# Tuning an antibody Fv against a streptococcal YceD family protein

Target, a YceD family protein from Streptococcus (residues unprefixed): MKLNIQEIRKQSEGLNFEQTLDLVDDLRARNQEILDVKDILAVGKVQYEDRMYFLDYQLSYTIVLASSRSMEPVELVESYPVTEVFMEGATNHLNQEIVDDDLVLPIENGALDLAESVSDNILL

Starting Fv (heavy chain H:, light chain L:, each numbered sequentially): VH: EVQLVQSGAEVKKPGASVKVSCKASGYIRTLLIAHWVRQAPGQGLEWMGRIFPIIGHENYAQKFQGRVTMTRDTSISTAYMELSRLRSDDTAVYYCARNTLDYWGQGTLVTVSS VL: QSVLTQPPSVSEAPRQRVTISCSGSSSNNGDIDVHWYQQLPGKAPKLLIYYVGLKLAGVSDRFSGSKSGTSASLAISGLQSEDEADYYCAAGVGNFRPGVFGGGTKLTVL

Modelled complex:
């Protein structure tokens, strides 16, 4: 799921979204302890101001993990807010101006990658 | 779990300044936005301002312009709020909160009395 | 000039339903997107409802949020004594807009 920056700019109050996602194959490839991730839901808004795209959503999912101490998998229900800032041109000359480069995400191909954001936050 | 730990209570005289700290505990994710909100005894919540640490952007409530300074030290995941020229009606609990006010510090009581 | 207006207090009997309103022009376009917070006595505020009506994990299904135009509502069903608290709506907290809180609503369960 990608959020187009042209569409975001059209909406003066920001672009609302409610997305269900199916990411289990990618997540399991990146973390072998993951057995399943169900009911992935991201609901929120992306807003543009002053060259920044402010991605602000609530992430919900059920994750099933392998347990090293039990014969039964561990199932956890998670729901929490995510806040991320994207900047157009963040990879150009801004690397020399940014004090903490872990906090600003680049925009690639004119879109914000919501699926990548969700995947990365689940894996944290 | 995300936790915000604030500095301890302070007693100040009118005309002094106070600086309250807010540290995100042990987690590598830093404060993207740090808000400061105060609450006088028996009163409601009052938004004081916010700072976007990475871009150096501050937005202060008009009431506090000229008296409040919000800063941060990203190397220790800590935000600061300094309020100057204190007066008795600045007596309040001062809270920090991150991002969309999703997690809050425990609050810091600042008492201003002669 | 952003102002969020809440009733100063509401009360209702146990196991009943109460609604707390939040109204005002908190944005440039007049739409209202607010978060809802619960503050128990002596505690820091706690986020209950993320805008567009979404609840955080661990928030009871008895709480729900809705909005219409410049008005938003927090509804609490099946009232319990532990729901006695102050409830605040807040806007402008996620972006470059100045933040604003409603005046707060004290809920009493009679």
């Amino acid at each position: 799921m990608k959020l187009n920056i042209q569409e975001i700019r059209k909406q003066s109050e920001g672009l609302n979204f409610e997305q269900t996602l199916d990411l289990v194959d990618d997540l399991r490839a990146r973390n072998q302890e993951i057995l399943d991730v169900k009911d992935i839901l991201a609901v929120g808004k992306v807003q543009y101001e002053d060259r920044m795209y402010f991605l602000d959503y609530q992430l919900s999912y059920t994750i099933v993990l392998a347990s090293s101490r039990s014969m039964e998998p561990v199932e956890l229900v998670e729901s929490y807010p995510v806040t991320e800032v994207f900047m157009e041109g963040a990879t150009n000359h801004l690397n020399q101006e940014i004090v903490d480069d872990d906090l600003v995400l680049p925009i690639e191909n004119g879109a914000l990658d919501l699926a990548e954001s969700v995947s990365d936050n689940i894996l944290l | 779990e995300v936790q915000l730990v604030q500095s301890g209570a302070e007693v100040k005289k009118p005309g002094a300044s106070v600086k309250v700290s807010c540290k995100a505990s042990g987690y590598i994710r830093t404060l993207l936005i740090a808000h400061w909100v105060r609450q006088a005894p028996g009163q409601g919540l009052e938004w004081m301002g916010r700072i976007f640490p990475i871009i150096g952007h501050e937005n202060y409530a008009q009431k506090f312009q000229g008296r409040v300074t919000m800063t941060r030290d990203t190397s220790i995941s800590t935000a600061y709020m300094e309020l100057s020229r204190l007066r008795s009606d600045d007596t309040a609990v001062y809270y920090c909160a991150r991002n969309t006010l999703d997690y809050w510090g425990q609050g810091t009581l600042v008492t201003v009395s002669s | 000039q952003s102002v969020l207006t809440q009733p100063p207090s509401v009360s209702e009997a146990p196991r009943q339903r109460v609604t707390i309103s939040c109204s005002g022009s908190s944005s440039n376009n007049g739409d209202i997107d607010v978060h809802w917070y619960q503050q128990l006595p002596g505690k820091a505020p706690k986020l209950l409802i993320y805008y567009v009506g979404l609840k955080l994990a661990g928030v009871s299904d008895r709480f729900s949020g809705s909005k219409s135009g410049t008005s938003a509502s927090l509804a609490i069903s099946g009232l319990q004594s532990e729901d006695e608290a102050d409830y605040y709506c807040a806007a402008g907290v996620g972006n470059f807009r100045p933040g604003v809180f409603g005046g707060g609503t004290k809920l009493t369960v009679l």

All structures and binding effects here are predicted by computation; none has been measured.

## Trial 1

L:Asp31→Ser, in CDR-L1, makes predicted binding stronger. Neither side chain keeps a steady hold on the target, so the effect is probably indirect. Elsewhere, H:Ile54 reaches Met52, H:Thr100 meets Asp56 and H:Thr74 hydrogen-bonds to Asp100, while L:Arg97 loses its salt bridge to Glu13. This variant becomes the parent sequence.

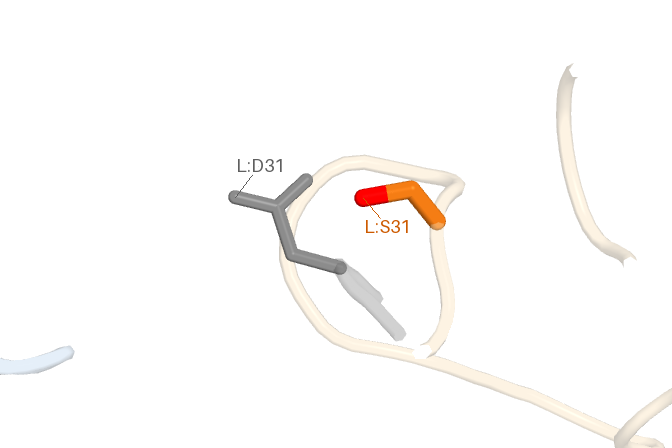
L:Asp31→Ser, with the old side chain gray and the new one orange; target residues, otherwise blue, are too distant to appear. In every panel, a dashed line is a polar contact in that particular model; the description keeps to bonds found in a majority of the models.

## Trial 2

With L:Leu54→Phe in CDR-L2 and L:Asn95→Lys in CDR-L3, predicted binding is much weaker. In the parent sequence the leucine rests against Val43 and the asparagine only grazes Gln47. The variant cannot be placed reliably, so we cannot tell whether the larger ring, the added charge or both are responsible.

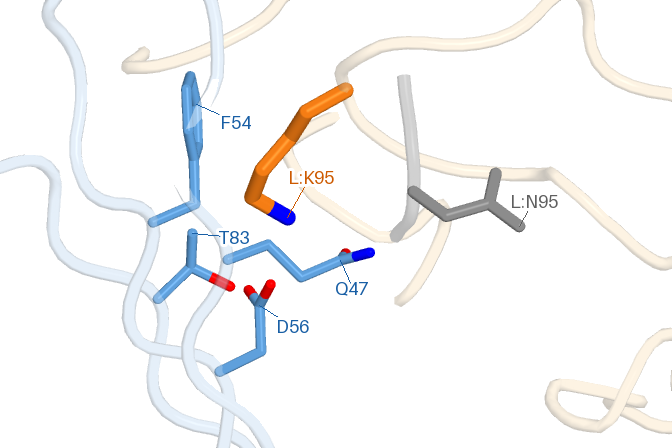
L:Asn95→Lys, overlaid on the earlier pose near Gln47, Phe54, Asp56 and Thr83.

## Trial 3

H:Phe52→Thr in CDR-H2, L:Lys55→Arg in CDR-L2 and L:Phe96→Leu in CDR-L3 together give stronger predicted binding. Both phenylalanines lie against the target's Phe54, and their smaller replacements let it go: the threonine keeps only Met52, and the leucine keeps Glu49 but not Gln47.

Where the lysine only brushes Gln58 and Ser79, the arginine hydrogen-bonds to Ser79 through its backbone, and L:Tyr50 also closes in on Asp56. A better seating of CDR-L2 may explain the gain, though no mutation is isolated. All three enter the parent sequence.

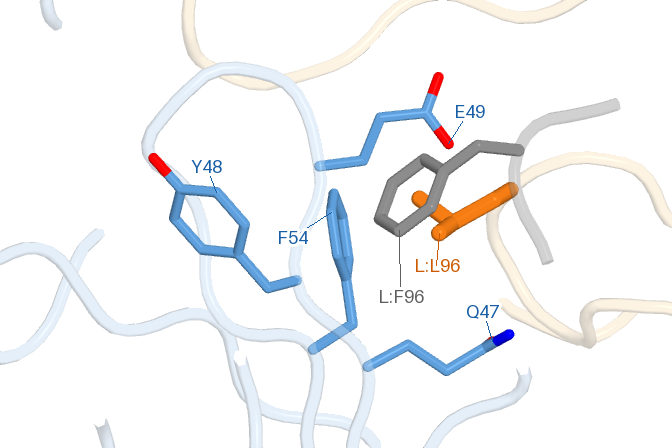
L:Phe96→Leu beside Gln47, Tyr48, Glu49 and Phe54.

## Trial 4

Combining L:Tyr51→Glu in CDR-L2 with L:Gly94→Val and L:Leu96→Ala in CDR-L3 leaves predicted binding far weaker. The parent's tyrosine covers Val43, Gly44 and Tyr57 and hydrogen-bonds to both the backbone and side chain of Asp56. The glycine just skims Gln47, and the leucine touches Glu49.

No dependable pose emerges. Replacing a well-connected ring with a carboxylate beside Asp56 is a plausible cause, but the CDR-L3 mutations may contribute.

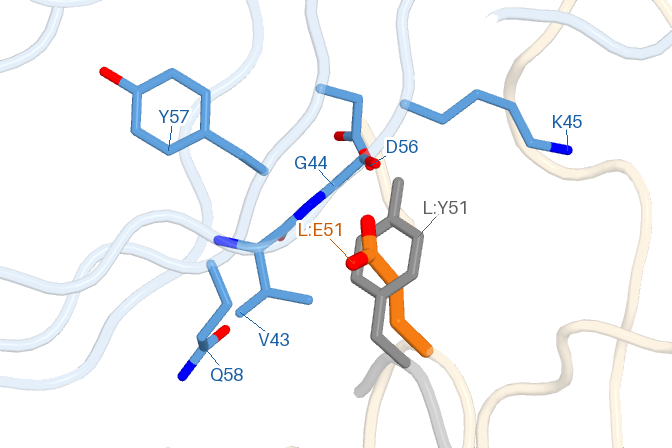
L:Tyr51→Glu, overlaid on the earlier pose near Val43, Gly44, Asp56 and Tyr57.

## Trial 5

H:Asp102→Asn in CDR-H3, with L:Asn28→Ser and L:Ile32→Leu in CDR-L1, makes predicted binding much weaker. In the parent, H:Asp102 lies against Pro81 and L:Ile32 against Asn16, while L:Asn28 has no lasting partner. These are mild substitutions, yet the variant's placement is uncertain, and the contacts do not explain why.

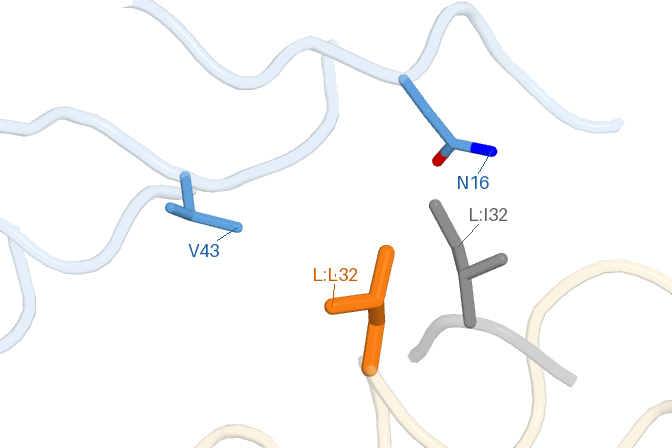
L:Ile32→Leu beside Asn16 and Val43.

## Trial 6

H:Arg50→Tyr, alone in CDR-H2, gives far weaker predicted binding. The arginine forms a salt bridge with Glu49, next to another acidic residue, Asp50. A neutral tyrosine cannot reproduce that pairing, and the variant has no trustworthy pose. I infer that positive charge matters here, although the ring's shape could also interfere.

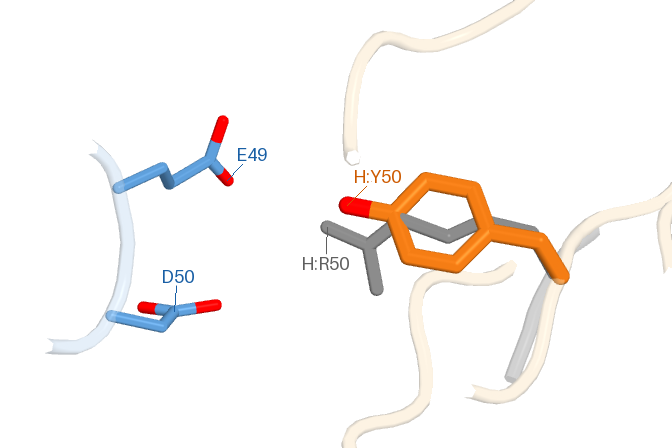
H:Arg50→Tyr, overlaid on the earlier pose near Glu49 and Asp50.

## Trial 7

With H:Thr52→Val in CDR-H2, L:Asp33→Gln in CDR-L1 and L:Arg55→Pro in CDR-L2, predicted binding is weaker. The heavy-chain residue trades Met52 for Phe54. Glutamine touches Asn16 but gives up the aspartate's salt bridge to Lys45, and proline, which has no backbone NH, loses the hydrogen bond to Ser79.

The Fv shifts, and H:Ile55 loses a main-chain hydrogen bond with Ile98. Any of these lost polar links could contribute.

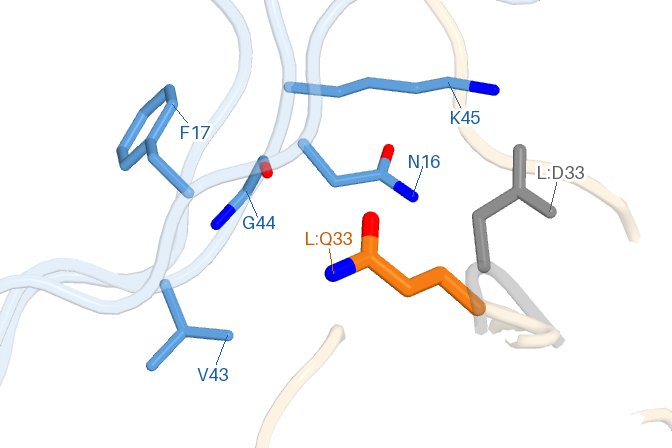
L:Asp33→Gln beside Asn16, Gly44 and Lys45.

## Trial 8

L:Tyr51→Glu, L:Leu54→Trp and L:Leu56→Thr, all in CDR-L2, make predicted binding much weaker. Besides the tyrosine's network around Asp56, they disturb the leucines that meet Val43 and Gln58 (L:Leu54) and Pro81 (L:Leu56). No pose is credible enough to show new contacts. Glutamate again falls beside an acidic partner, but the bulky tryptophan and more polar threonine are also suspects.

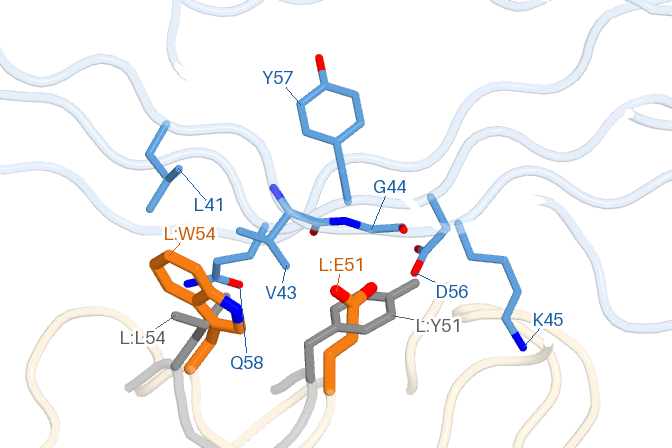
L:Tyr51→Glu and L:Leu54→Trp, overlaid on the earlier pose near Val43, Asp56 and Gln58.

## Trial 9

Pairing L:Tyr51→Ala in CDR-L2 with L:Asn95→Leu in CDR-L3 yields far weaker predicted binding. Alanine retains none of the tyrosine's contacts. Leucine extends the asparagine's contact with Phe54 to Asp56 and Thr83, but the Fv moves and the H:Ile55 bond to Ile98 goes. Since alanine is uncharged, repulsion cannot be the whole story at this position; losing the ring and hydroxyl probably costs something in itself.

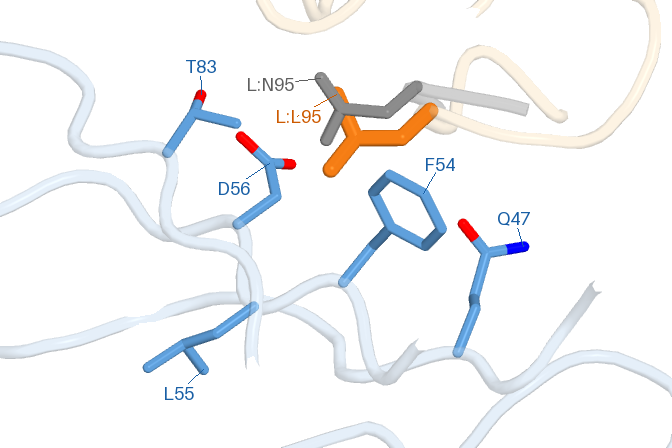
L:Asn95→Leu beside Phe54, Asp56 and Thr83.

## Trial 10

After the single mutation L:Gly92→His in CDR-L3, predicted binding is weaker. Glycine has no steady contact, whereas histidine reaches Gly44 and Lys45. The pose changes: L:Asn95 gains a hydrogen bond to Asp56, but H:Pro53 leaves Val104 and H:Ile55 loses its bond to Ile98. The added bulk seems to earn local contacts at the expense of the overall fit.

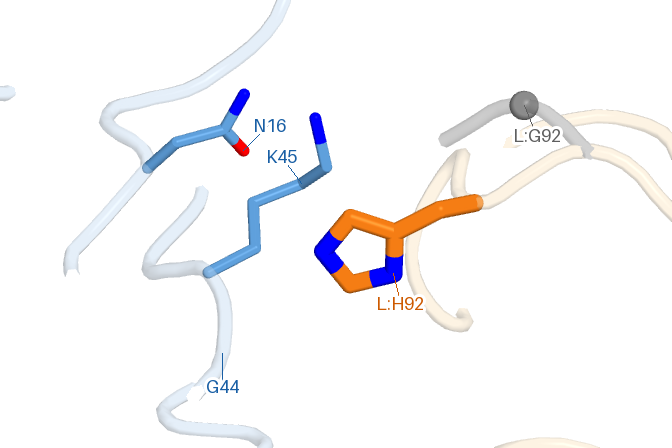
L:Gly92→His near Asn16, Gly44 and Lys45, with the old binder overlaid on the new pose.

## Trial 11

H:Thr52→Phe, restoring the original CDR-H2 residue, and H:Thr100→Ser in CDR-H3 make predicted binding stronger. The threonine at H:52 touches Met52; the phenylalanine instead meets Phe54, ring against ring. At H:100, serine gives up the threonine's contact and hydrogen bond with Asp56 and settles by Pro81.

H:Ile55 and H:His57 now cover Met52 in place of H:Ile54, while H:Ile33 leaves Phe54 and H:Pro53 leaves Val104. The repacking may be what helps, but the credit cannot be divided. Both mutations join the parent sequence.

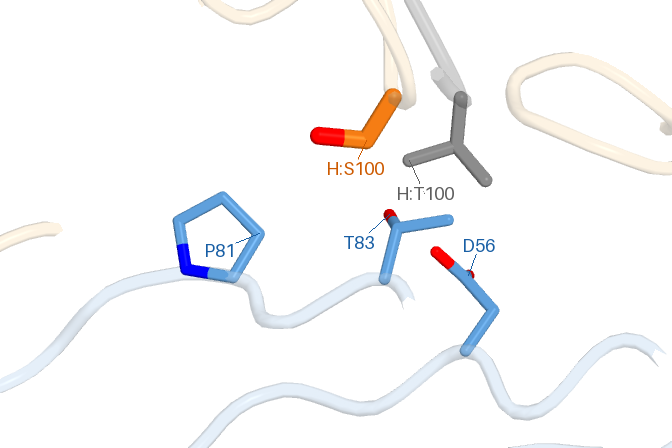
H:Thr100→Ser beside Asp56, Pro81 and Thr83.

## Trial 12

H:Tyr27→Val in CDR-H1 and the framework mutation L:Tyr50→Leu give weaker predicted binding. Neither residue at H:27 engages the target consistently. At L:50, leucine keeps Gln58 and Pro81 but loses both the contact and the hydrogen bond with Asp56, and L:Tyr51 also loosens against that aspartate. The missing hydroxyl is a likely cause, though H:27 could act indirectly.

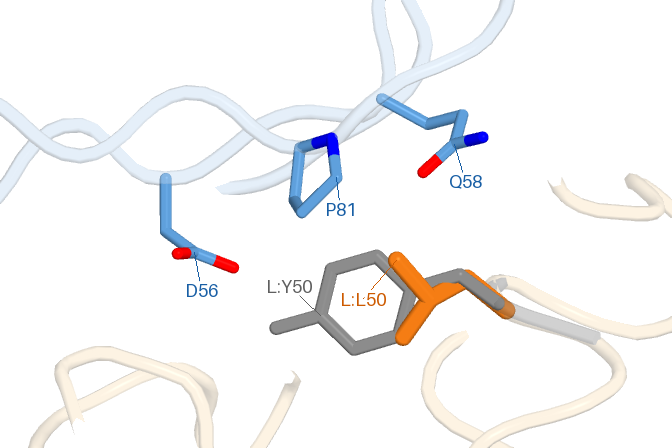
L:Tyr50→Leu beside Asp56, Gln58 and Pro81.

## Trial 13

With L:Ile32→Asn in CDR-L1 and L:Tyr51→Asn in CDR-L2, predicted binding is much weaker. The parent's isoleucine lies against Asn16 and Gly44, adjoining the surface the tyrosine covers. The variant has no reliable placement. Asparagine can form hydrogen bonds, but two small polar side chains probably cannot replace that much nonpolar surface.

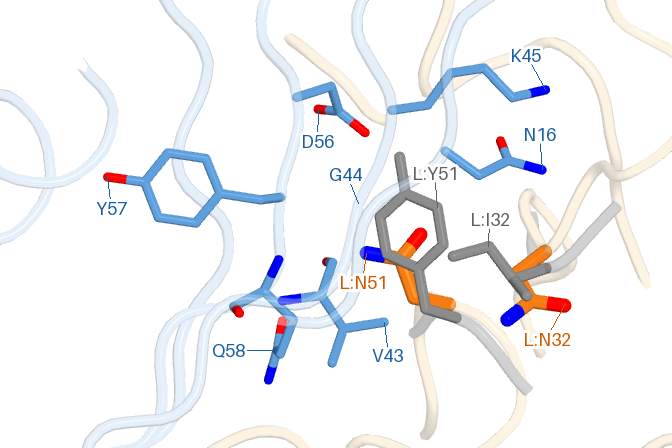
L:Tyr51→Asn and L:Ile32→Asn, overlaid on the earlier pose near Asn16, Val43, Gly44 and Asp56.

## Trial 14

H:Leu31→Val, in CDR-H1, leaves predicted binding essentially unchanged. Neither residue makes lasting contact with the target, which fits the tolerance of a slightly smaller side chain. The parent sequence keeps its leucine.

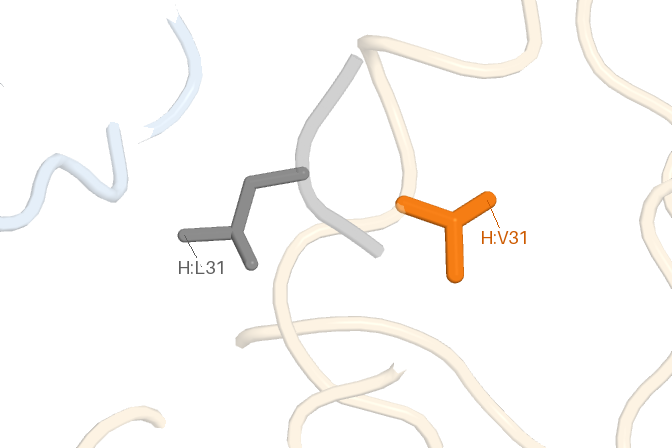
H:Leu31→Val, with the old binder overlaid on the new pose and no target residue near enough to draw.

## Trial 15

L:Asp33→Trp, alone in CDR-L1, makes predicted binding far weaker. The aspartate nestles against Lys45 in a salt bridge; tryptophan lies against Val43 instead. L:Ile32 also loses Asn16, and L:Tyr50 loosens against Asp56, despite some new heavy-chain contacts. As with glutamine in trial 7, the charge pair disappears, and here bulk probably adds to the cost.

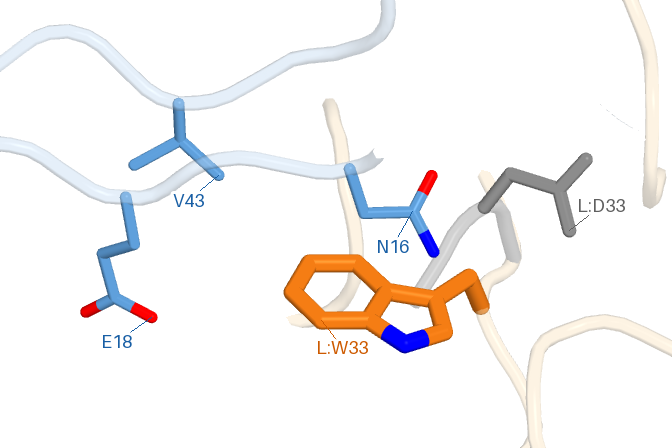
L:Asp33→Trp near Asn16, Glu18 and Val43, with the old binder overlaid on the new pose.

## Trial 16

H:Ile54→Val in CDR-H2, with L:Tyr51→Thr and L:Leu54→Tyr in CDR-L2, gives weaker predicted binding. Valine exchanges Leu103 for Met52 and Met87, and threonine holds none of the old tyrosine's contacts. L:Tyr54 keeps Val43 and Gln58 and adds a hydrogen bond to Glu18, so a ring can fit there, at least in this shifted pose.

The salt bridge from L:Asp33 to Lys45 breaks, while H:Arg29 picks up Asp102 and Leu105. The new contacts may partly offset the losses, since this setback is milder than the others involving L:Tyr51.

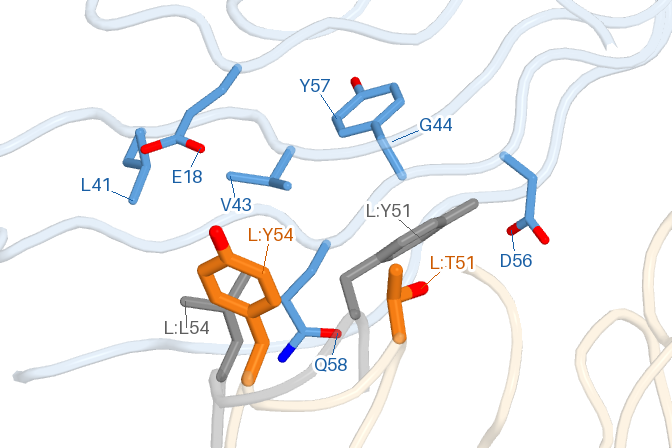
L:Tyr51→Thr and L:Leu54→Tyr beside Glu18, Val43, Asp56 and Gln58.

## The final design and what the target favors

The best design comes from trial 11. It differs from the start by H:Thr100→Ser, L:Asp31→Ser, L:Lys55→Arg and L:Phe96→Leu, and has much stronger predicted binding and a confidently modelled interface.

Final sequence: VH: EVQLVQSGAEVKKPGASVKVSCKASGYIRTLLIAHWVRQAPGQGLEWMGRIFPIIGHENYAQKFQGRVTMTRDTSISTAYMELSRLRSDDTAVYYCARNSLDYWGQGTLVTVSS VL: QSVLTQPPSVSEAPRQRVTISCSGSSSNNGSIDVHWYQQLPGKAPKLLIYYVGLRLAGVSDRFSGSKSGTSASLAISGLQSEDEADYYCAAGVGNLRPGVFGGGTKLTVL

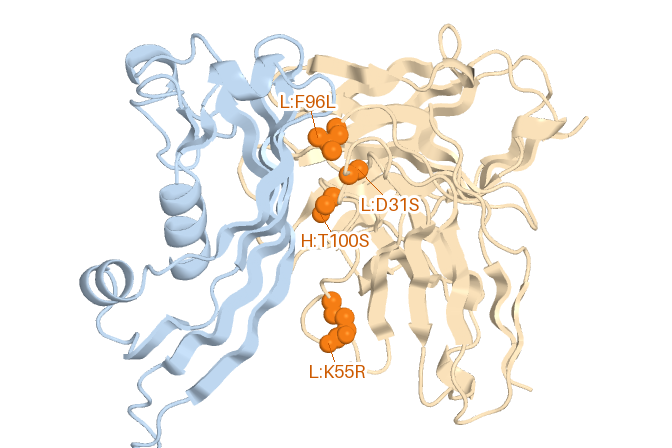
The final complex, with the target pale blue, the binder pale orange and side chains that differ from the start as orange spheres.

The predictions favor tyrosines at L:50 and L:51, spread across the target's strands and hydrogen-bonded to Asp56. Every variant lacking either fares worse, although neither is mutated alone. They also favor two charge pairs, H:Arg50 with Glu49 and L:Asp33 with Lys45, each supported by a single mutation.

Around these, the model places nonpolar side chains: H:Phe52 and L:Leu96 at Phe54, H:Ile54 and H:Ile55 at Leu103, Met52 and Val104, L:Ile32 at Asn16 and Gly44, L:Leu54 at Val43, and L:Leu56 at Pro81. H:Ser100 also meets Pro81, and the backbones of L:Arg55 and L:Ala57 bond to Ser79.

The predictions argue against removing either salt bridge, putting small or acidic residues at L:51, or adding bulk at L:33 or L:92, and more tentatively against proline at L:55. Here, a new contact tends to be a poor trade when it displaces the existing polar network.